Client: The target is a YbaB/EbfC family DNA-binding protein from Rhodococcus, and the binder is a 71-residue minibinder. The target sequence is MSASDQRVTEIVESVRTRLGALQDCVAALGVVSGTATSPDGLVRAEVDGNGALTGLWLAEALRGHHTRDVTASILATAHEAARVAAAERARLLGELRGALG
The starting binder is MEEFEFTKEGAIRLAREILKKAKKEKDKAAYAAVAAIVANAENRFGRDGDSPEVRELRREANEGLREVRSS

Here is the predicted structure of the unmutated complex.
């Protein structure tokens, strides 16, 4: 095998590796989600890559808490989940940008 | 009473408070939370949860989500 053939092979494998990384990154962007749990563990929220709430779980132990506090906890937890998803999306966009080169 | 009750009525009251904040702040997460609370109440307390109040909350949350999404 000539030095020229080895160089072409290395270039082709480098392109294949970059393409694979790009494909993985695009797939990951399609399934970005964020989750968060309130500090007391009684509220859990899940959002998609756009920050839209896709899941909300409320524990029975919330019984007896003030409604205003429960409201605040739900909103804080949903916003935290959205922050988590945004950070993951931003990380993946950075990786995609690097793969593109 | 301001204490959260883990009942259908308590869930409706909670959803109304969140809906007020969603309208004031135009907060997508708050509108979505109203829809989720209503669905959670229906699942937990059975199909008897399909009351006029629950239907109204669901409608307002969905309308709010459409309006905020387009802005």
């Amino acid at each position: 095998m000539s030095a020229s053939d080895q160089r072409v092979t290395e270039i082709v494998e480098s392109v294949r590796t970059r393409l694979g990384a790009l494909q993985d990154c695009v797939a990951a962007l399609g399934v970005v989600s964020g989750t968060a749990t309130s500090p007391d563990g009684l509220v859990r929220a899940e959002v998609d890559g756009n920050g839209a709430l896709t899941g909300l779980w409320l524990a029975e132990a919330l019984r007896g808490h003030h409604t205003r506090d429960v409201t605040a906890s739900i909103l804080a937890t949903a916003h935290e989940a959205a922050r988590v998803a945004a950070a993951e999306r931003a990380r993946l966009l950075g990786e995609l940008r690097g793969a593109l080169g | 009473m301001e204490e959260f009750e883990f009942t259908k009525e308590g869930a409706i009251r909670l959803a109304r408070e969140i809906l007020k904040k969603a309208k004031k702040e135009k907060d997508k997460a708050a509108y979505a939370a109203v829809a989720a609370i209503v669905a959670n109440a229906e699942n937990r307390f059975g199909r008897d949860g399909d009351s006029p109040e629950v239907r109204e909350l669901r409608r307002e949350a969905n309308e709010g989500l459409r309006e905020v999404r387009s802005s």
What is this protein, and where does the binder sit?

Consultant: Proteins of this family are small and associate with bacterial DNA; the sequence here may be one domain of a longer chain. The site combines a strand edge around target L53, T54 and L56, a loop at R63 to H66, and a helical face with T67, V70, T71, I74, L75, A78 and H79. It is largely greasy, with polar spots at E60 and H79. The binder's N-terminal loop (E2 to F6) lies along the target loop, its helix 1 (L14, E17, I18, K21) covers the target helix, and its helix 2 (A32, A36, I37, R44) faces the strand. Every structure and every ranking discussed here is computed; nobody has measured binding.

Client: The first round makes I18V+A36R. Position 18 is on helix 1 and position 36 on helix 2. What happens?

Consultant: I18V+A36R is predicted to improve binding, and both substitutions carry forward. Binder I18 touches target T71 and I74; the smaller V18 keeps only T71. Binder A36 reaches only target L56, while R36 also covers L53 and T54. The longer side chain probably offsets what position 18 gives up, though the pair was never split.

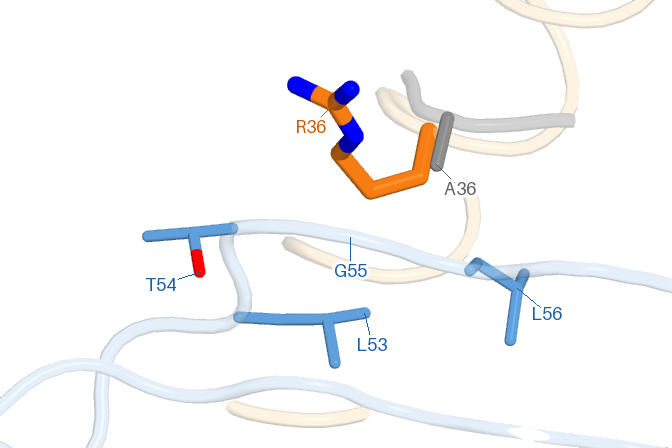
Close-up of A36R with target L53, T54, G55 and L56; the old side chain is gray, the new one orange and the target's residues blue. Dashes in these pictures mark polar contacts in a single prediction; the text goes by what most predictions agree on, which may be fewer bonds.

Client: Next, on that parent sequence, comes D27S+A33I+I37M: one substitution in the loop between the helices and two on helix 2.

Consultant: D27S+A33I+I37M scores far below the parent sequence, which stays as it was. In the parent, binder D27 hydrogen-bonds target H79, and A33 and I37 lightly brush the greasy patch that includes L56 and I74. The model can't place the variant reliably, so its new contacts are unknown. Serine lacks aspartate's charge, which may weaken the link to H79, but the three changes can't be told apart.

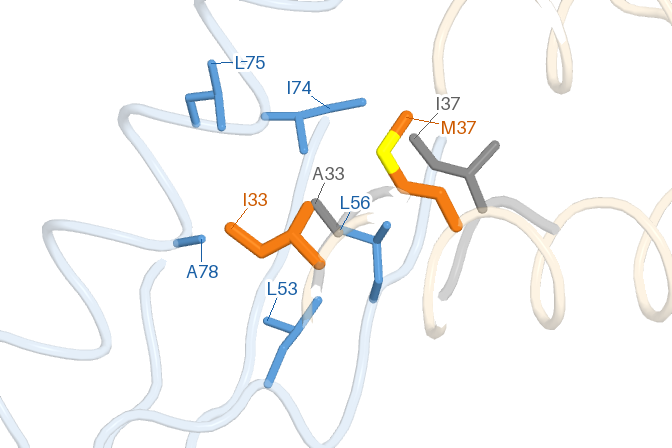
Close-up of A33I and I37M with target L53, L56, I74, L75 and A78.

Client: What about F4Y+A29R+A33L, with position 4 in the N-terminal loop and the other two on helix 2?

Consultant: F4Y+A29R+A33L is expected to hurt binding badly, and none of it is kept. Yet Y4 holds the contacts F4 had, with target L62, V70, G64 and H65. R29 gains target A78 and A82 where A29 only grazed H79, and L33 now presses on L53, L56, I74, L75 and A78. What disappears is binder F6's contact with target L58, A59 and L62. Bulk added on helix 2 may cost the loop its fit, but that is a guess.

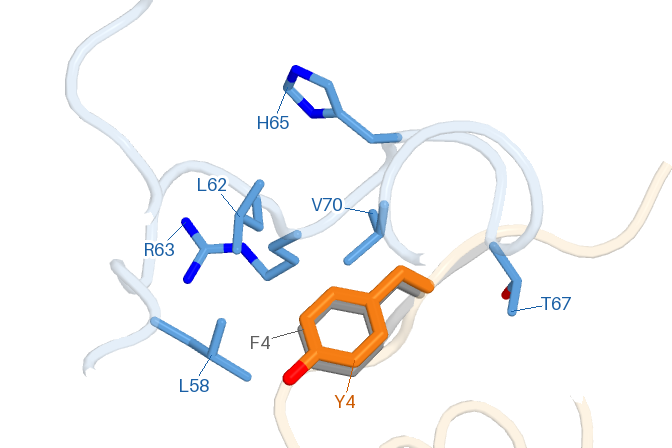
Close-up of F4Y with target L58, L62, R63, H65, T67 and V70.

Client: D27N+A33L pairs the loop between the helices with helix 2 again. How does it rank?

Consultant: Far lower than the parent sequence, so D27 and A33 remain. D27 bonds to target H79, and A33 sits lightly against L53, L56 and I74. Asparagine is close to aspartate in size but uncharged, so the lost charge may matter. The extra bulk of L33 is an equally open explanation, since the variant has no dependable predicted pose.

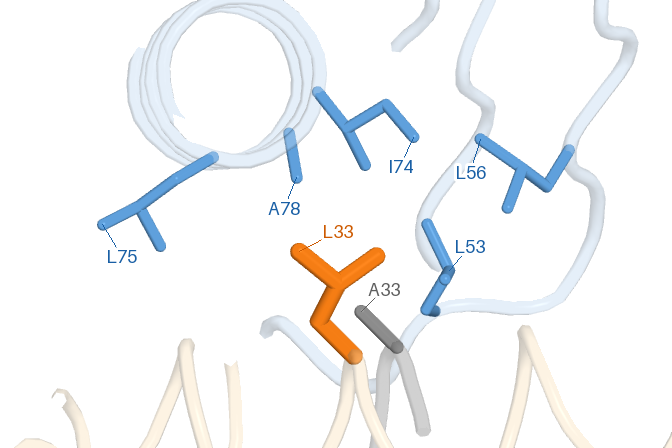
Close-up of A33L with target L53, L56, I74, L75 and A78.

Client: Then F4M+A29H+A30V, one substitution in the N-terminal loop and two neighbors on helix 2?

Consultant: F4M+A29H+A30V is predicted to impair binding severely, and the parent sequence stands. Binder F4 lies on target L62 and V70 while its backbone pairs with G64 and H65. A29 and A30 have only faint contact, with target H79 and L75 respectively. Methionine is greasy but lacks the flat ring of phenylalanine, which may suit this pocket less well. With no trustworthy pose, the contacts can't say which change does the harm.

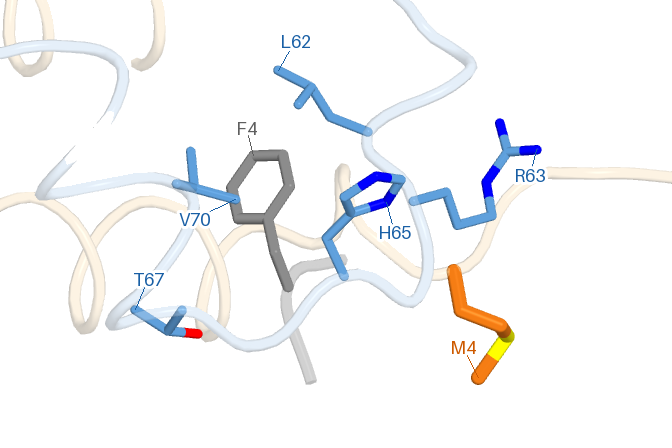
Close-up of F4M with target L62, R63, H65, T67 and V70, the variant laid onto the earlier design's pose.

Client: L14M+A30L puts one substitution on each helix. What is the prediction?

Consultant: L14M+A30L ranks much lower than the parent sequence and is dropped. Binder L14 is a central contact of helix 1, touching target T67, V70, T71 and I74, whereas A30 merely skims L75. Methionine is also greasy, so polarity doesn't explain the fall; a change of shape at 14 or added size at 30 might. The model gives no clear placement to decide between them.

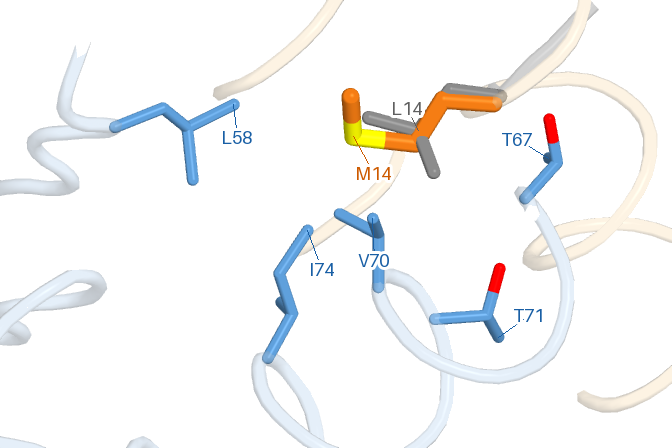
Close-up of L14M with target L58, T67, V70, T71 and I74, the variant laid onto the earlier design's pose.

Client: And A30L+A32G, both on helix 2?

Consultant: A30L+A32G scores far below the parent sequence, so both alanines stay. A30 lies near target L75 and A32 near L53, each with slight contact. Glycine tends to loosen a helix, and leucine is much larger than alanine; either could contribute. The variant's interface isn't resolved, so this remains an inference.

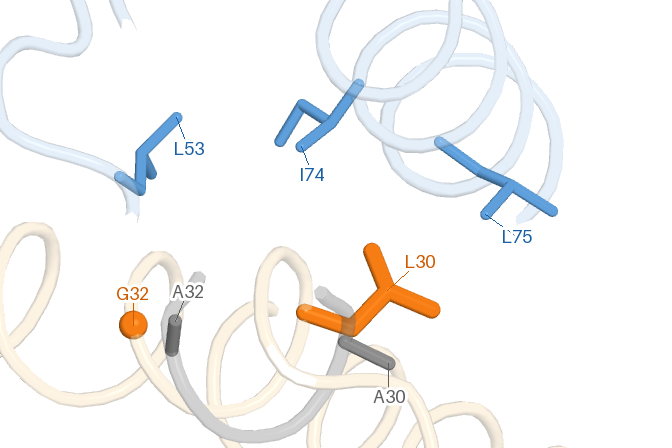
Close-up of A30L and A32G with target L53, I74 and L75.

Client: The following round is R13D+A29L, with position 13 on helix 1 and 29 on helix 2.

Consultant: R13D+A29L is predicted to improve binding by a large margin and becomes the new parent sequence. At position 13, arginine and aspartate both make only marginal contact with target T67. At 29, alanine grazes H79, while L29 settles against L53, A78 and H79. Binder M1 loses R68 and F6 loses L62. Filling a greasy gap with leucine is the likelier source of the gain, but R13D was not tested apart from it.

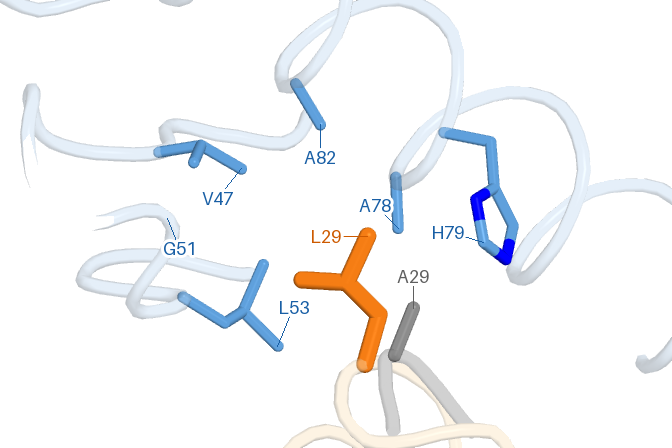
Close-up of A29L with target V47, G51, L53, A78, H79 and A82.

Client: On the parent sequence that now has D13 and L29, what does D27Y+A30V do?

Consultant: D27Y+A30V is expected to hurt binding greatly, so D27 and A30 are retained. D27 holds its hydrogen bond to target H79, and A30 sits by L75 with little contact. Tyrosine is larger than aspartate and uncharged, which may not suit the spot beside H79. No pose is firm enough to show where Y27 or V30 goes.

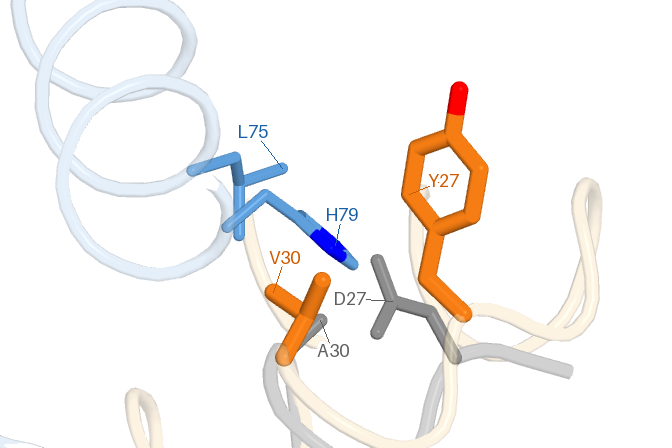
Close-up of D27Y and A30V with target L75 and H79, the variant laid onto the earlier design's pose.

Client: L29A+R36A trims two helix 2 side chains to alanine. Where does it land?

Consultant: Far below the parent sequence, which keeps L29 and R36. Binder L29 rests on target L53, A78 and H79; A29 only skims the last two. R36's side chain hydrogen-bonds the backbone of target L53 and T54 and lies against T54 and L56; A36 keeps greasy contact with L53 and L56 but no hydrogen bond. Both cuts remove contact, so the loss is plausibly shared.

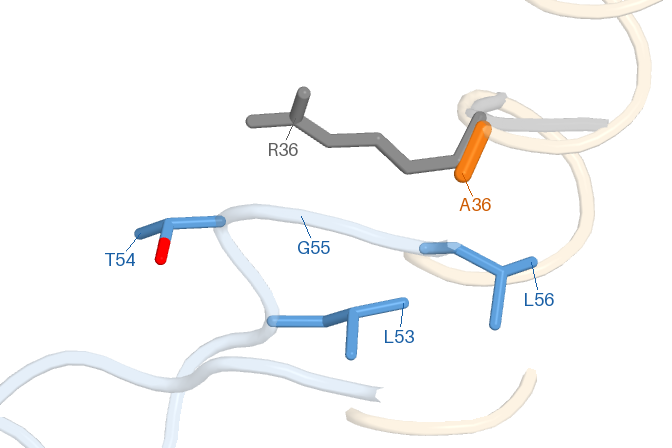
Close-up of R36A with target L53, T54, G55 and L56.

Client: What about E2Q in the N-terminal loop together with L29K on helix 2?

Consultant: E2Q+L29K is predicted to impair binding heavily, and neither is kept. E2 pairs with target T67 through its backbone; Q2 has no lasting contact. L29's contacts with target L53, A78 and H79 vanish, and K29 only grazes target V31. Binder L14 also loses T67 and T71, and R36 its bond to L53. A charged lysine probably suits the greasy spot at 29 poorly, though E2Q may share the blame.

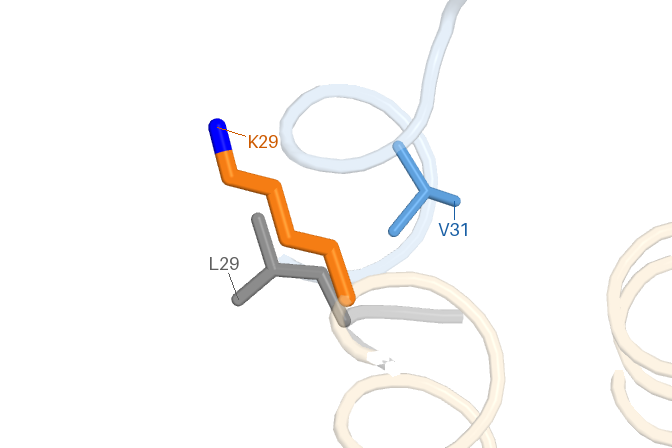
Close-up of L29K with target V31, the old binder laid onto the new pose.

Client: E3F+L14W+R36L touches the loop, helix 1 and helix 2 at once. How does it fare?

Consultant: E3F+L14W+R36L ranks far lower, and the parent sequence is unchanged. In that parent, E3 lies on target G64, L14 on T67, V70, T71 and I74, and R36 bonds to the backbone of L53 and T54. Leucine can't make R36's side-chain hydrogen bonds, which may be part of the cost. The effects of F3 and W14 stay unclear, because the variant isn't placed with any certainty.

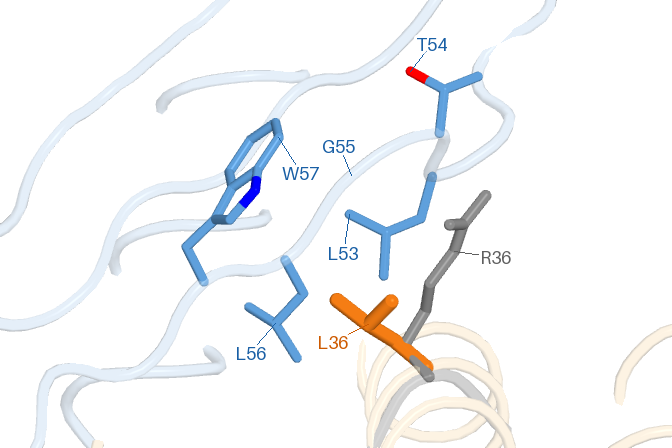
Close-up of R36L with target L53, T54, G55, L56 and W57, the variant laid onto the earlier design's pose.

Client: Now M1S+E3L+F6Y, all in the N-terminal loop?

Consultant: M1S+E3L+F6Y scores above the parent sequence, and all three carry forward. S1 swaps a faint touch on target H66 for one on T67. L3 keeps G64 and adds H66. Y6 keeps A59 and E60, trading L58 for R63. Binder F4 gains a backbone hydrogen bond to T67, while L14 loses T67 and R44 its salt bridge to E60. Tyrosine's polar end may suit the charged neighbors E60 and R63, but the gain belongs to the trio.

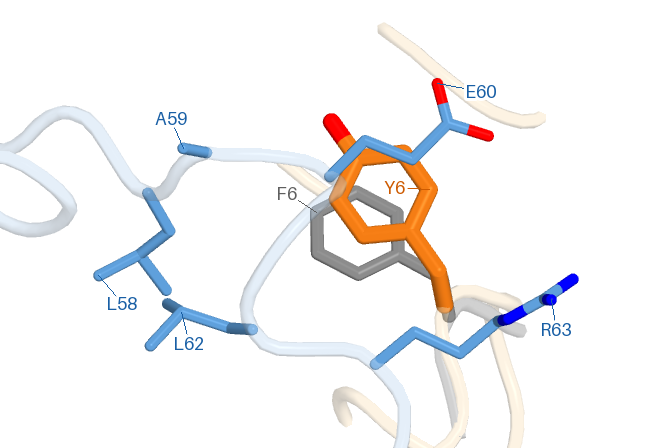
Close-up of F6Y with target L58, A59, E60, L62 and R63.

Client: With S1, L3 and Y6 in the parent sequence, what about F4L in the loop plus N40F on helix 2?

Consultant: F4L+N40F is predicted to impair binding, plainly though not drastically, and is not kept. F4 had covered target L62 and V70 and paired with G64, H65 and T67; N40's side chain had bonded the backbone of L56. In the variant the binder is docked differently: L4 meets target L29, and F40 meets L19, L22, Q23 and V26. Swapping polar N40 for a large greasy ring may favor that other surface, but F4L could equally be responsible.

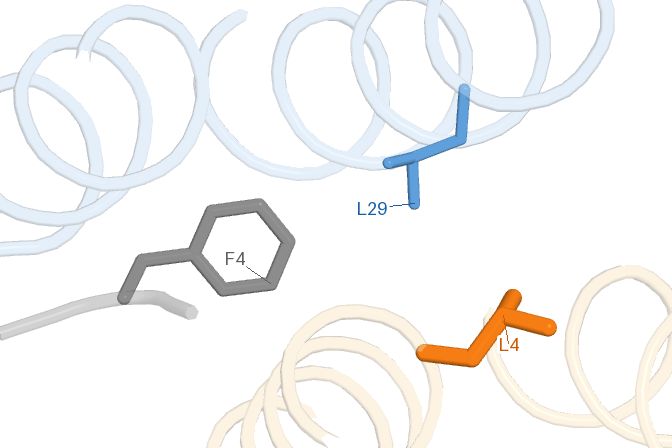
Close-up of F4L with target L29, the old binder laid onto the new pose.

Client: D27H+L29Q+R36K covers the loop between the helices and two helix 2 positions. What is expected?

Consultant: D27H+L29Q+R36K is expected to hurt binding severely, leaving the parent sequence in place. D27 bonds target H79, L29 covers L53 and H79, and R36 bonds the backbone of L53 and T54. Lysine keeps arginine's positive charge, so charge alone may not be what position 36 needs. Polar Q29 also gives up a greasy contact, and with no settled pose the three can't be ranked.

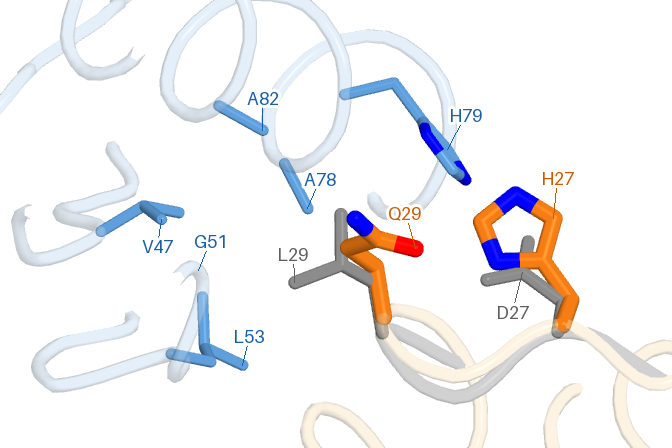
Close-up of L29Q and D27H with target V47, G51, L53, A78, H79 and A82, the variant laid onto the earlier design's pose.

Client: And Y6L+A33L, in the N-terminal loop and on helix 2?

Consultant: Y6L+A33L ranks well below the parent sequence, so Y6 and A33 stay. Y6 touches target A59, E60 and R63, while A33 makes slight contact with L53, L56 and I74. Leucine has neither the ring nor the polar group of tyrosine, which may matter beside E60 and R63. L33 is just as much a suspect, and the model offers no sure pose.

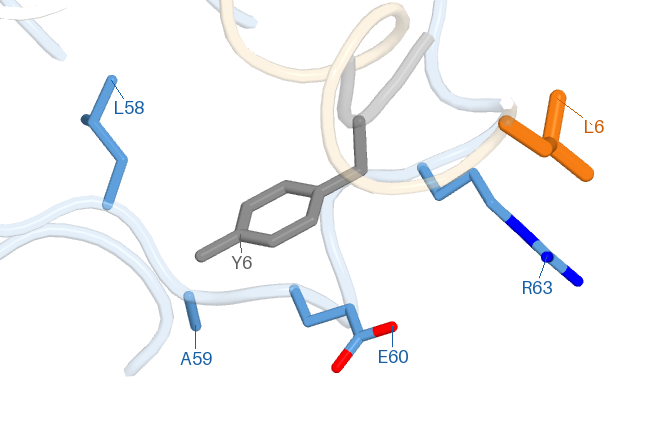
Close-up of Y6L with target L58, A59, E60 and R63, the variant laid onto the earlier design's pose.

Client: What does L3T+L14Y do, in the loop and on helix 1?

Consultant: L3T+L14Y scores far below the parent sequence and is not adopted. L3 lies on target G64 and H66, and L14 on V70, T71 and I74. Threonine is smaller and more polar than leucine, and tyrosine is bulkier, so either may fit less well. The contacts can't settle it, as the variant's pose is unreliable.

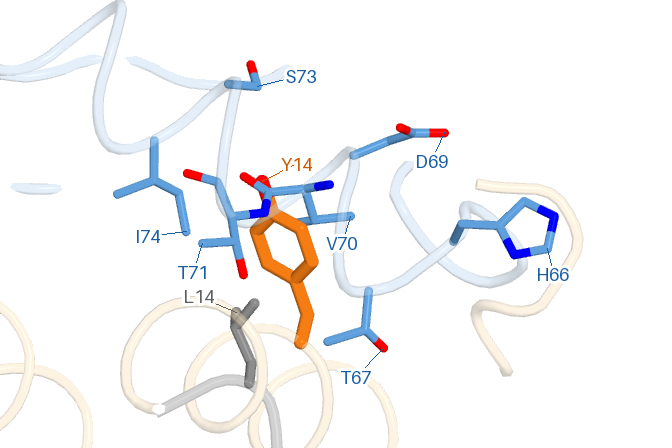
Close-up of L14Y with target H66, T67, D69, V70, T71, S73 and I74, the variant laid onto the earlier design's pose.

Client: Which design comes out best overall?

Consultant: The parent sequence left standing, which combines M1S, E3L, F6Y, R13D, I18V, A29L and A36R. It is predicted to bind far better than the start, with a confidently modelled interface. The final sequence is SELFEYTKEGAIDLAREVLKKAKKEKDKLAYAAVARIVANAENRFGRDGDSPEVRELRREANEGLREVRSS

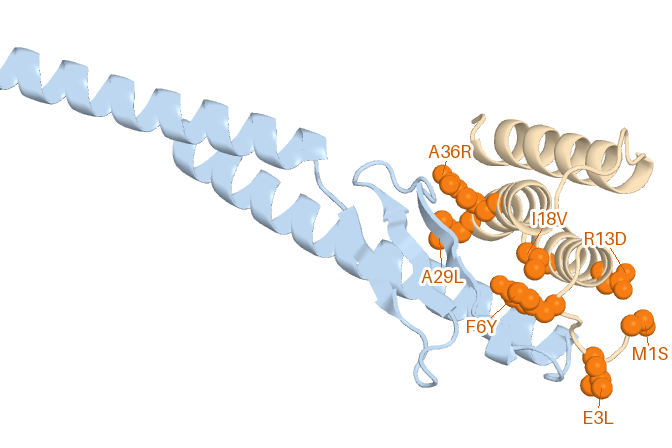
The whole final complex, target pale blue and binder pale orange, with side chains that differ from the start as orange spheres.

Client: So what does this target want from a binder?

Consultant: The predictions favor a loop that pairs its backbone with target G64, H65 and T67, with L3 on G64 and H66, a phenylalanine at 4 on L62 and V70, and a tyrosine at 6 near E60 and R63. On helix 1 they favor leucine at 14 against V70, T71 and I74; methionine, tryptophan and tyrosine all appear only in losing sets. On helix 2 they favor leucine at 29 against L53 and H79, and arginine at 36 bonding the backbone of L53 and T54. Alanine, leucine and lysine at 36 all sit in losing sets.

Aspartate at 27, beside H79, looks worth keeping: serine, asparagine, tyrosine and histidine all come with large predicted losses. Larger side chains at 30 and 33 are best avoided, even where they would add contact, as is a polar or charged residue at 29. Every round changed at least two positions, so these are patterns, not proofs. Testing the substitutions singly would show which ones matter.